Target, a KTSC domain-containing protein from Bacteria: MERSPVSSSNVESVGYDEDSETLEVEFKNGTLYQYFDVPQSAFNGLVNADSVGGYLAENIKGVYRYSRV
Parent sequence, a nanobody numbered straight along its chain: QVQLVESGGGLVQAGGSLRLSCAASGSSFTIIAMGWYRQAPGKERELVAAIFEDGKEIYADSVKGRFTISRDNAKNTVYLQMNSLKPEDTAVYYCNFRVLQRSGSILYLKFYWGKGTPVTVSS

Predicted starting complex, target first:
Amino acid sequence: MERSPVSSSNVESVGYDEDSETLEVEFKNGTLYQYFDVPQSAFNGLVNADSVGGYLAENIKGVYRYSRV
Amino acid sequence: QVQLVESGGGLVQAGGSLRLSCAASGSSFTIIAMGWYRQAPGKERELVAAIFEDGKEIYADSVKGRFTISRDNAKNTVYLQMNSLKPEDTAVYYCNFRVLQRSGSILYLKFYWGKGTPVTVSS
């Protein structure tokens, strides 16, 4: 999916599809992950976080089902 | 498109106060953060204050207790109340809006900046 760049040491860009509630994360090492059933409030929190990687680890990874793309 | 209109800058004596405002106009966007940055001559642009959609506020240490950020969501407007101004606060102040815009079902993160409003604090 199309993504927006973010300022992070680990994350290159993030994208969100509101119809499918899918968050897509591109990491700086080139890997892509999709997280499913992610509410928009979690996406908003991620892009507003002081640490995008920290928010991802604490609030998204381990909470939502995901797949490597 | 989003357009930002700033106002409230000018010349003020040390110890004085100013209130900056910045209004967003346009359609098809959701604002998720609003903020103020400043840049003094020969220095890098720095964050002054920001307010997020959940109501969280952050401030630079140099302005805590003197500056207050607030918003009017109905008018898509952010304010910066600047009290106890010091010559060190002299800078061009820029508002910044972080927005989500839709293309189909995809949400795009966009940043919009004002043109800047000069603030001069004389001793």
């Amino acid at each position: 999916m199309e993504r927006s760049p973010v300022s992070s040491s680990n994350v290159e860009s993030v994208g969100y599809d509101e119809d499918s509630e899918t968050l897509e994360v591109e990491f700086k090492n080139g890997t892509l992950y999709q997280y499913f059933d992610v509410p928009q409030s979690a996406f908003n929190g991620l892009v507003n976080a002081d640490s995008v990687g920290g928010y991802l680890a604490e609030n998204i990874k381990g909470v939502y089902r995901y797949s490597r793309v | 498109q989003v357009q930002l209109v700033e106002s409230g800058g000018g010349l003020v004596q040390a110890g004085g106060s100013l209130r900056l405002s910045c209004a967003a106009s346009g359609s098809s966007f959701t604002i998720i953060a609003m903020g103020w940055y400043r840049q003094a001559p020969g220095k890098e642009r720095e964050l002054v204050a920001a307010i997020f959609e959940d109501g969280k506020e952050i401030y630079a240490d140099s302005v805590k207790g003197r500056f207050t950020i607030s918003r009017d969501n109905a008018k898509n407007t952010v304010y910066l109340q600047m009290n106890s101004l010091k010559p060190e606060d002299t800078a061009v102040y820029y508002c910044n809006f972080r927005v989500l815009q839709r293309s189909g079902s995809i949400l795009y993160l966009k940043f919009y900046w004002g043109k800047g409003t000069p603030v001069t604090v004389s001793s």

The structures here, and every verdict on binding, come from a computational model that predicts interfaces and scores them; nothing has been measured in a laboratory.

## Candidate 1: A33E + D54S

What happens if a small CDR1 side chain becomes acidic while an acidic CDR2 side chain becomes a small polar one? In the parent sequence, the binder's A33 sits close to the target's N48 with hardly any contact, and D54 has no lasting contact with the target.

The pair is much less likely to bind, by the model. No trustworthy placement emerges, so there are no new contacts to read. One possible reason is that E33 puts a bulky negative charge where a small, neutral side chain sat. D54S changes at the same time, so the blame cannot be assigned. The parent sequence stays as it was.

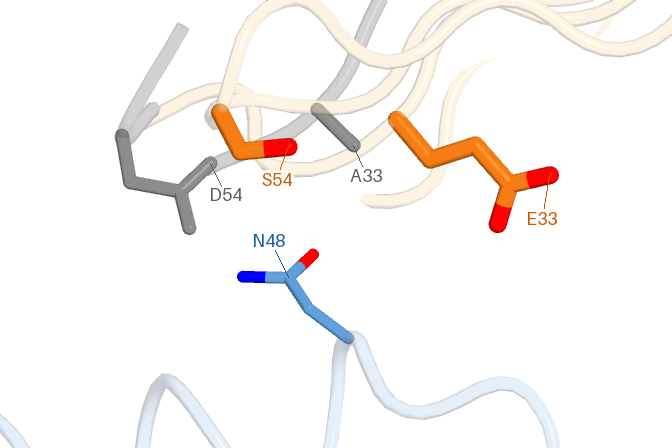
Close-up of A33E + D54S, with the target's N48 drawn; the old side chain is gray, the new one orange and the target blue. In every panel, a dashed line is a polar contact in that particular model; the text goes by what most predictions agree on, which may be fewer bonds.

## Candidate 2: L107D + Y108F

Can two neighbors in CDR3 change character together? L107 pairs backbone to backbone with the target's Y16 and packs against Y16, E18 and Q40. Next to it, Y108 hydrogen-bonds to the target's E2 and packs against it.

Predicted binding is sharply reduced, and the model finds no dependable pose. D107 probably hurts: it swaps a greasy side chain for a negative charge near the target's own acidic E18. F108 keeps the aromatic ring but loses the hydroxyl, and its share of the damage is unknown. Neither change is kept.

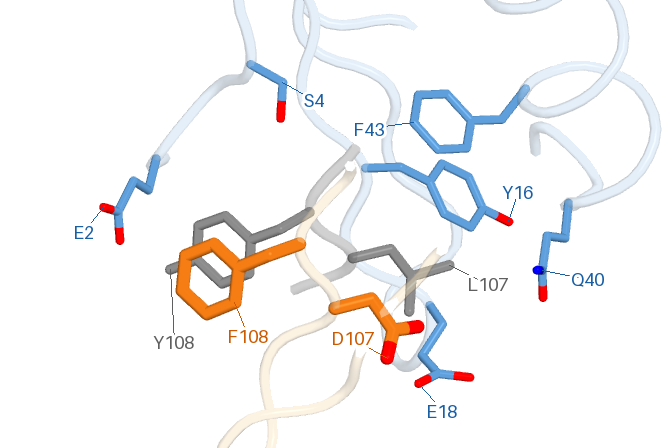
L107D + Y108F laid onto the parent pose, with the target's E2, S4, Y16, E18, Q40 and F43 drawn.

## Candidate 3: I32L + G104N

How much does the exact shape of a greasy CDR1 residue matter, if a CDR3 glycine also gains a side chain? I32 packs on the target's N48 and makes a backbone hydrogen bond to it. G104 lies near the target's E18 but makes little of it.

The combination is computed to be unfavorable, though not drastically so. This time there is a pose to inspect. L32 now packs on N44 instead of N48, and the backbone hydrogen bond is gone. N104 is still only a loose neighbor of E18, while the binder's E53 no longer packs on N44. The lost contacts around position 32 may explain the drop, since leucine is as greasy as isoleucine but differently shaped. The parent sequence is retained.

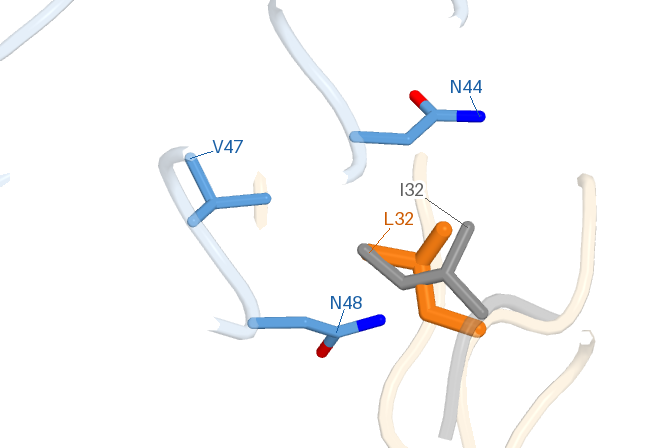
Close-up of I32L, with the target's N44, V47 and N48 drawn.

## Candidate 4: R98M + R102P

Does CDR3 need both of its arginines? The side chain of R98 hydrogen-bonds to the backbone of the target's V47 and also to N48. R102 packs against the target's E18 and forms a salt bridge with it.

The predicted effect is strongly negative, with no reliable pose. Neither methionine nor proline carries a positive charge, so the salt bridge to E18 cannot form, and M98 is a poor substitute for arginine's hydrogen bonding. Those losses plausibly account for the result, but the candidate does not show which arginine matters more. Both remain in the parent sequence.

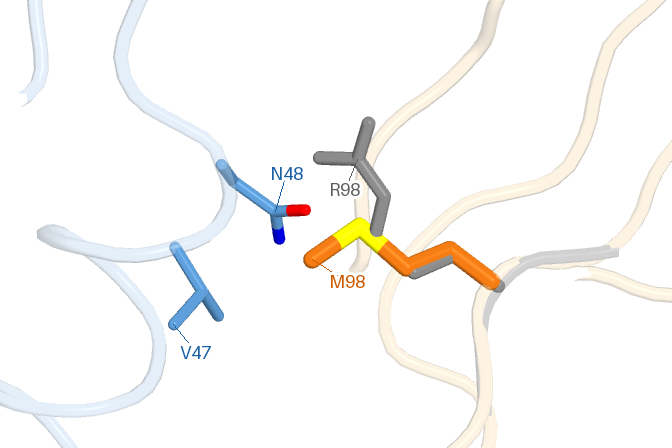
R98M laid onto the parent pose, with the target's V47 and N48 drawn.

## Candidate 5: A33N + Y108E

What if position 33 becomes polar but uncharged, while the tyrosine at 108 becomes acidic? A33 is again the small CDR1 residue beside the target's N48, and Y108 is the CDR3 residue that hydrogen-bonds to E2 and packs on it.

By the model, this version is far less likely to bind, and its placement cannot be trusted. The likelier culprit is E108, which would set one negative charge against another at the target's E2. N33 may contribute too, and nothing here separates the two. The changes are dropped.

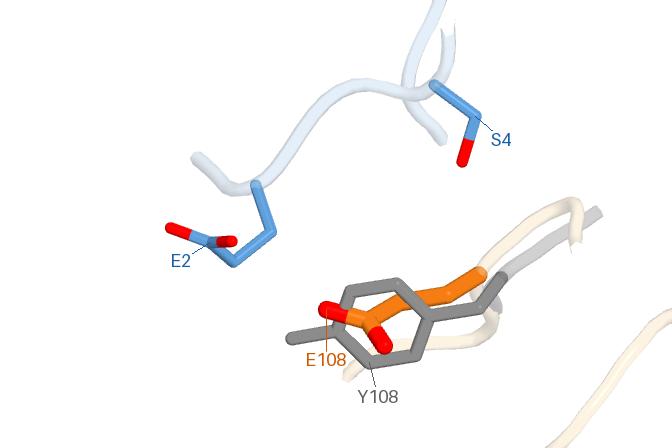
Close-up of Y108E, with the target's E2 and S4 drawn.

## Candidate 6: F52L + R98I

Can aliphatic side chains stand in for an aromatic one in CDR2 and a charged one in CDR3? F52 packs on the target's N48. R98 reaches the same asparagine with a hydrogen bond, and makes another to the backbone of V47.

Predicted binding falls steeply, and no pose is firm enough to interpret. Isoleucine's side chain cannot form hydrogen bonds, so R98I probably costs those links to the target. L52 also gives up the aromatic ring, an effect that stays tangled with the first. The next candidate starts from the same parent sequence.

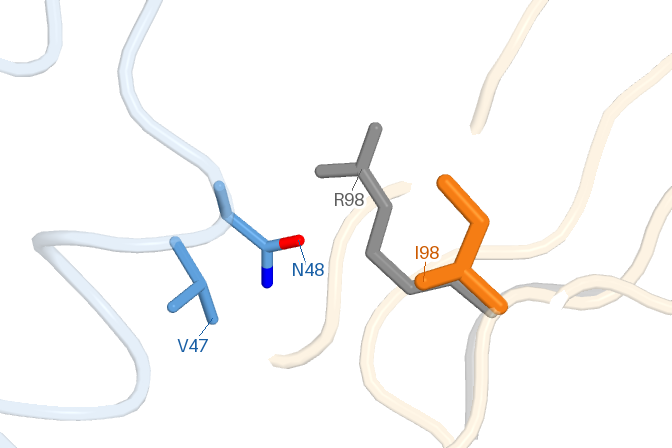
R98I laid onto the parent pose, with the target's V47 and N48 drawn.

## Candidate 7: A33E + I106T

Does glutamate at 33 fare differently with a new partner? Here the partner is I106 in CDR3, which packs on the target's M1 and D17 and becomes a smaller, more polar threonine. A33 still has only its faint contact with N48.

The pair is computed to be very unfavorable, and the model commits to no clear pose. T106 offers less greasy surface to M1, while E33 again adds a negative charge. Either could be responsible, so this result alone condemns neither. The parent sequence is unchanged.

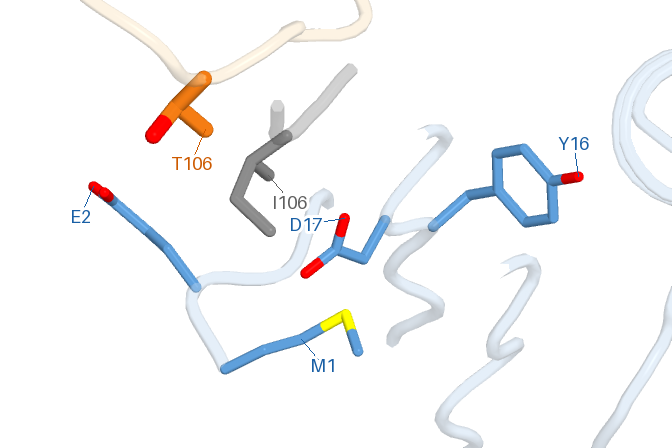
I106T laid onto the parent pose, with the target's M1, E2, Y16 and D17 drawn.

## Candidate 8: Y108H + L109R

What do two more polar side chains do near the end of CDR3? Y108 contacts the target's E2 through packing and a hydrogen bond. L109 packs on the target's V47, and its backbone hydrogen-bonds to S4.

Predicted binding is heavily reduced, without a pose that can be relied on. A likely cause is R109, which would place a large, charged side chain against greasy V47. Histidine at 108 is also smaller than tyrosine, but its effect cannot be isolated. Neither change carries forward.

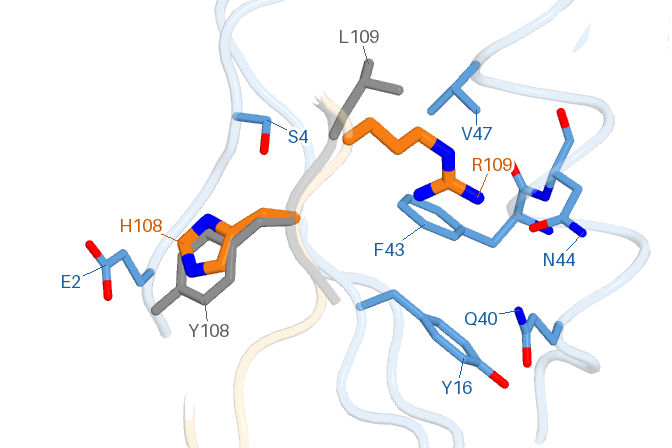
Y108H + L109R laid onto the parent pose, with the target's E2, S4, Y16, Q40, F43, N44 and V47 drawn.

## Candidate 9: A33F + L109N

Could a large aromatic group at 33 find something to hold, while 109 turns polar without gaining charge? A33 has little contact to lose. L109 has its packing on the target's V47 and its backbone hydrogen bond to S4.

The predicted effect is markedly negative, and again no convincing pose appears. N109 is a weak match for V47 because it is polar where leucine is greasy. F33 is much bulkier than alanine and may also disturb the fit. The parent sequence holds its place.

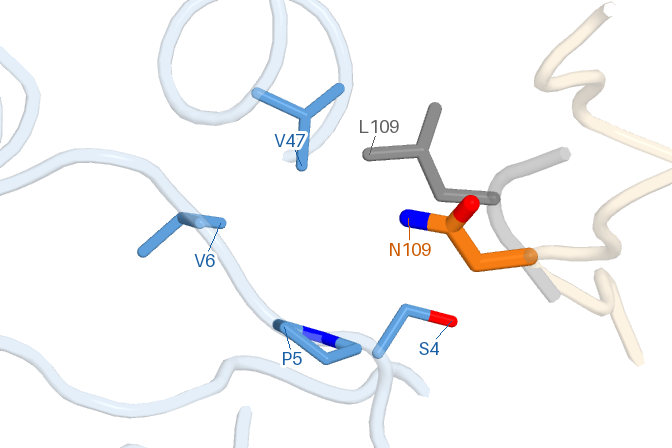
Close-up of L109N, with the target's S4, P5, V6 and V47 drawn.

## Candidate 10: I32A + L100H

What if two greasy contacts are weakened at once, one in CDR1 and one in CDR3? I32 packs on the target's N48 and hydrogen-bonds to it through its backbone. L100 packs on the target's F43.

This candidate is much less likely to bind, by the model, which gives no steady pose. Alanine has less surface to pack with, and histidine is more polar than the leucine that meets F43. Both point toward weaker greasy contact, a reasonable but unproven explanation. The two changes are set aside.

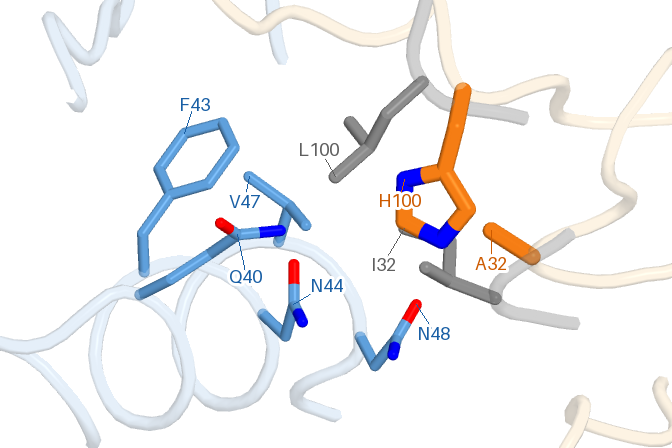
Close-up of I32A + L100H, with the target's Q40, F43, N44, V47 and N48 drawn.

## Candidate 11: L100I + L107G

Is a gentle change at 100 tolerable when 107 loses its side chain altogether? L100 packs on the target's F43. L107 covers Y16, E18 and Q40, and pairs with Y16 through the backbone.

Predicted binding drops severely, with no pose worth reading. The larger loss is probably at 107, where glycine has no side chain to pack with. L100I keeps a greasy side chain of the same size, but this pairing cannot clear it of blame. The parent sequence continues.

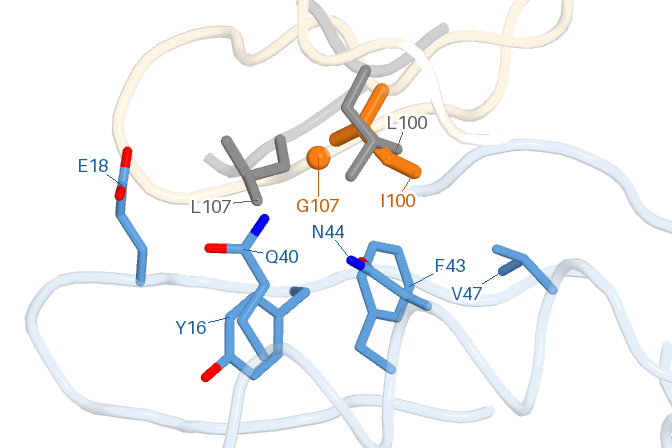
L100I + L107G laid onto the parent pose, with the target's Y16, E18, Q40, F43, N44 and V47 drawn.

## Candidate 12: F52I + L100I

How does isoleucine at 100 behave when 107 is left alone and the second change is in CDR2? F52 packs on the target's N48, and L100 packs on F43.

The candidate is computed to be unfavorable, by a clear but not extreme margin. The pose is readable, and I52 still packs on N48 while I100 still packs on F43. The contacts therefore do not explain the decline. Both original residues stay in the parent sequence.

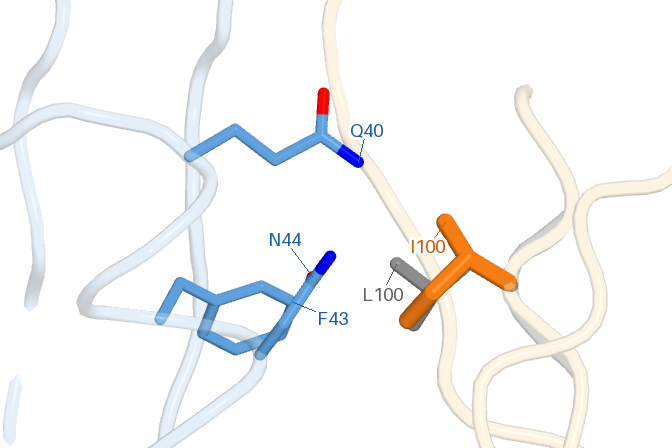
Close-up of L100I, with the target's Q40, F43 and N44 drawn.

## Candidate 13: S105V + L107P

Can the CDR3 stretch that pairs with the target's backbone accept valine and proline? S105 hydrogen-bonds to the target's D17, pairs backbone to backbone with E18 and packs on D19. L107 makes the matching backbone pair with Y16 and packs on Y16, E18 and Q40.

The predicted effect is severely negative, and the pose is unresolved. Valine's nonpolar side chain cannot replace serine's hydrogen bonding, which may be part of the cause. Proline changes at the same time, so the split is unknown. Nothing is carried forward.

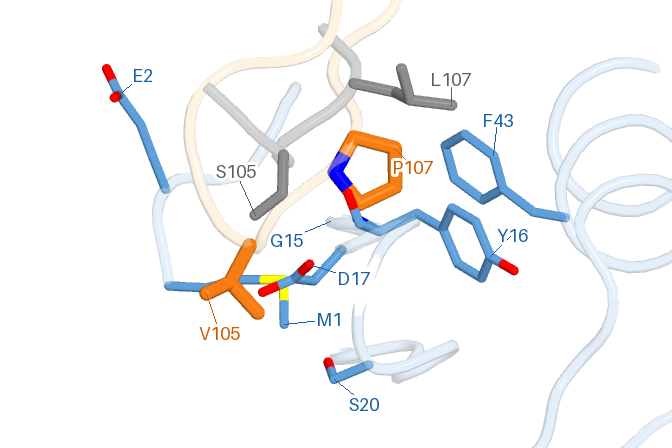
S105V + L107P laid onto the parent pose, with the target's M1, E2, G15, Y16, D17, S20 and F43 drawn.

## Candidate 14: A33K + I106T

What if position 33 takes a positive charge, alongside the same I106T used in candidate 7? A33 barely meets the target's N48, and I106 packs on M1 and D17.

Predicted binding is improved, so K33 and T106 both enter the parent sequence. The pose shifts. K33 lies near the target's D50, and T106 only grazes Y16 and D17. I32 now packs on V47, and R98 gains hydrogen bonds to the backbone of A49 and D50. In exchange, I32 loses its backbone hydrogen bond to N48, F52 its packing there, and E53 its hydrogen bond to N44. With T106 the same in both candidates, lysine scores far better than glutamate at 33, plausibly because its positive charge suits acidic D50. Whether I106T helps by itself remains open.

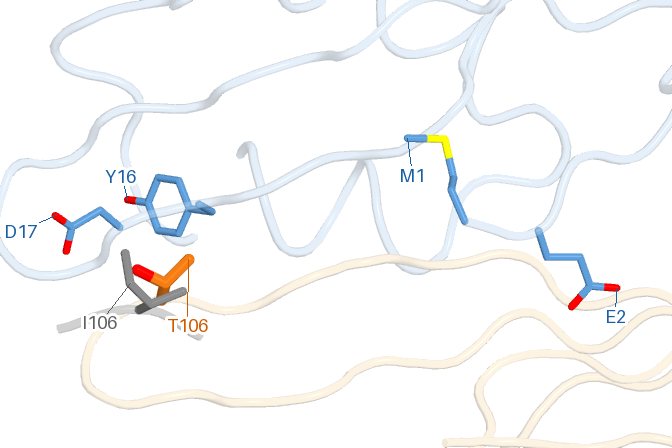
Close-up of I106T, with the target's M1, E2, Y16 and D17 drawn.

## Candidate 15: R102Y + L109R

Does the new parent sequence tolerate moving the arginine, in effect, from 102 to 109? R102 still forms its salt bridge with the target's E18. L109 now pairs backbone to backbone with V14, and still packs on V47.

The swap is much less likely to bind, by the model, and has no dependable pose. Tyrosine cannot supply the positive charge that E18 meets, and R109 again sets a charge against greasy V47. Either loss could weigh heavily. The parent sequence keeps R102 and L109.

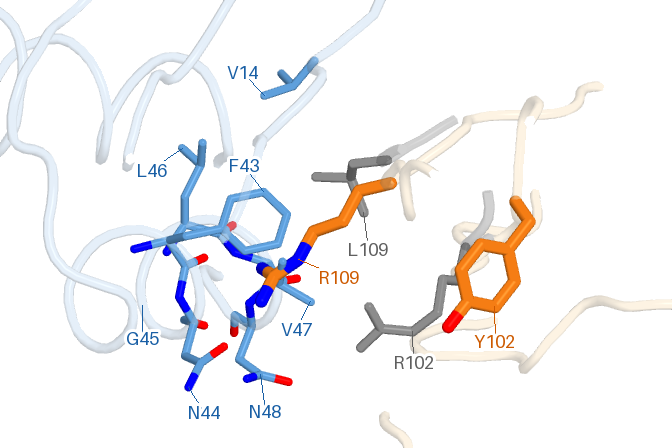
R102Y + L109R laid onto the parent pose, with the target's V14, F43, N44, G45, L46, V47 and N48 drawn.

## Candidate 16: D54S + K110L

What do changes at two positions without steady target contacts do? D54 in CDR2 and K110 in CDR3 both fit that description. D54S is back from candidate 1, now without E33.

The pair is computed to be favorable, and S54 and L110 join the parent sequence. S54 still has no lasting contact, and L110 comes only lightly near the target's S13. These contacts are too slight to explain the gain, and the two changes cannot be credited separately.

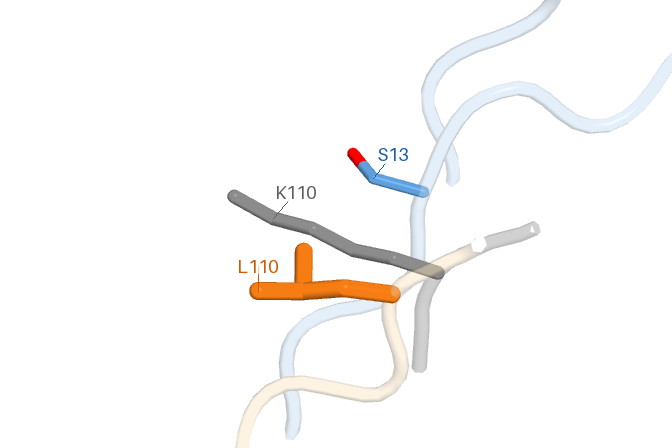
Close-up of K110L, with the target's S13 drawn.

## Candidate 17: Y108I + L109F

Can the aromatic residue move one place along CDR3? In the current parent sequence, Y108 packs on the target's G15. L109 packs on V47 and pairs with V14 through the backbone.

Predicted binding is greatly reduced, with no pose to trust. Both new side chains are greasy, so polarity is not the obvious problem. Size may be: phenylalanine is larger than the leucine that fits against V47. The parent sequence keeps Y108 and L109.

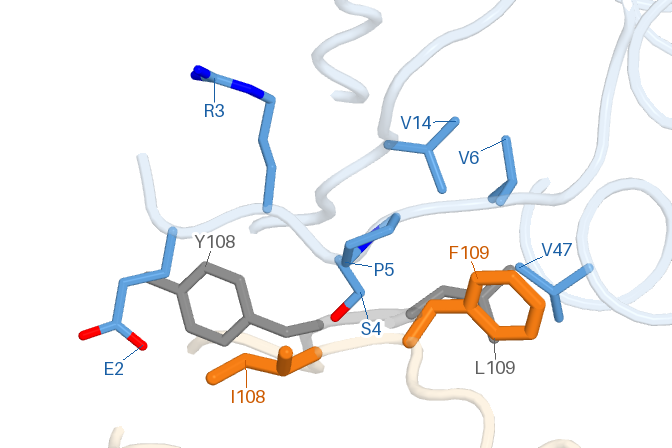
Close-up of Y108I + L109F, with the target's E2, R3, S4, P5, V6, V14 and V47 drawn.

## What this target wants from a binder

The best design overall is the one from candidate 16, which carries A33K, D54S, I106T and K110L. Its predicted binding is far better than that of the starting sequence: QVQLVESGGGLVQAGGSLRLSCAASGSSFTIIKMGWYRQAPGKERELVAAIFESGKEIYADSVKGRFTISRDNAKNTVYLQMNSLKPEDTAVYYCNFRVLQRSGSTLYLLFYWGKGTPVTVSS

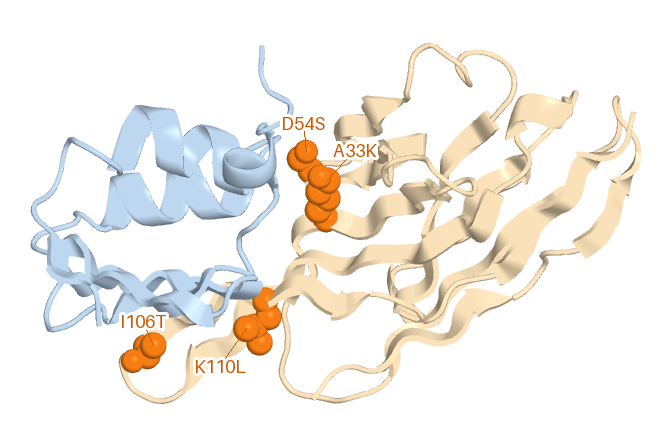
The whole final complex, with the target pale blue, the binder pale orange and the side chains that differ from the start shown as orange spheres.

The predictions favor positive charge where the target is acidic. In the final model, the binder's K33 hydrogen-bonds to the backbone of D50, K56 forms a salt bridge with D50, and R102 forms one with E18. At 33, glutamate, asparagine and phenylalanine all do badly in their pairs, and the glutamate-to-lysine comparison beside T106 is the cleanest evidence in the series. R98 seems worth keeping for its hydrogen bonds to the backbone of V47, A49 and D50, as both greasy replacements coincide with large predicted losses.

Greasy side chains of the right size suit the patch around F43 and V47. L100 and L107 pack on F43, while I32 and L109 pack on V47. Even isoleucine at 100 or leucine at 32 accompanies a weaker prediction, and arginine, asparagine and phenylalanine at 109 all accompany much weaker ones. Backbone pairing through S105, L107 and L109 runs alongside the target's E18, Y16 and V14, so changes there call for caution. Y108 is also best left alone, as four different replacements all sit in poorly scored pairs.

What to avoid, then, is acid near D50, E18 or E2, charge against V47, and the loss of R98 or R102. Most of these lessons rest on paired changes, so they are leanings rather than rules. K56 and F111, which packs on E12 and V52, are never varied, and the benefit of D54S + K110L has no clear explanation in the contacts.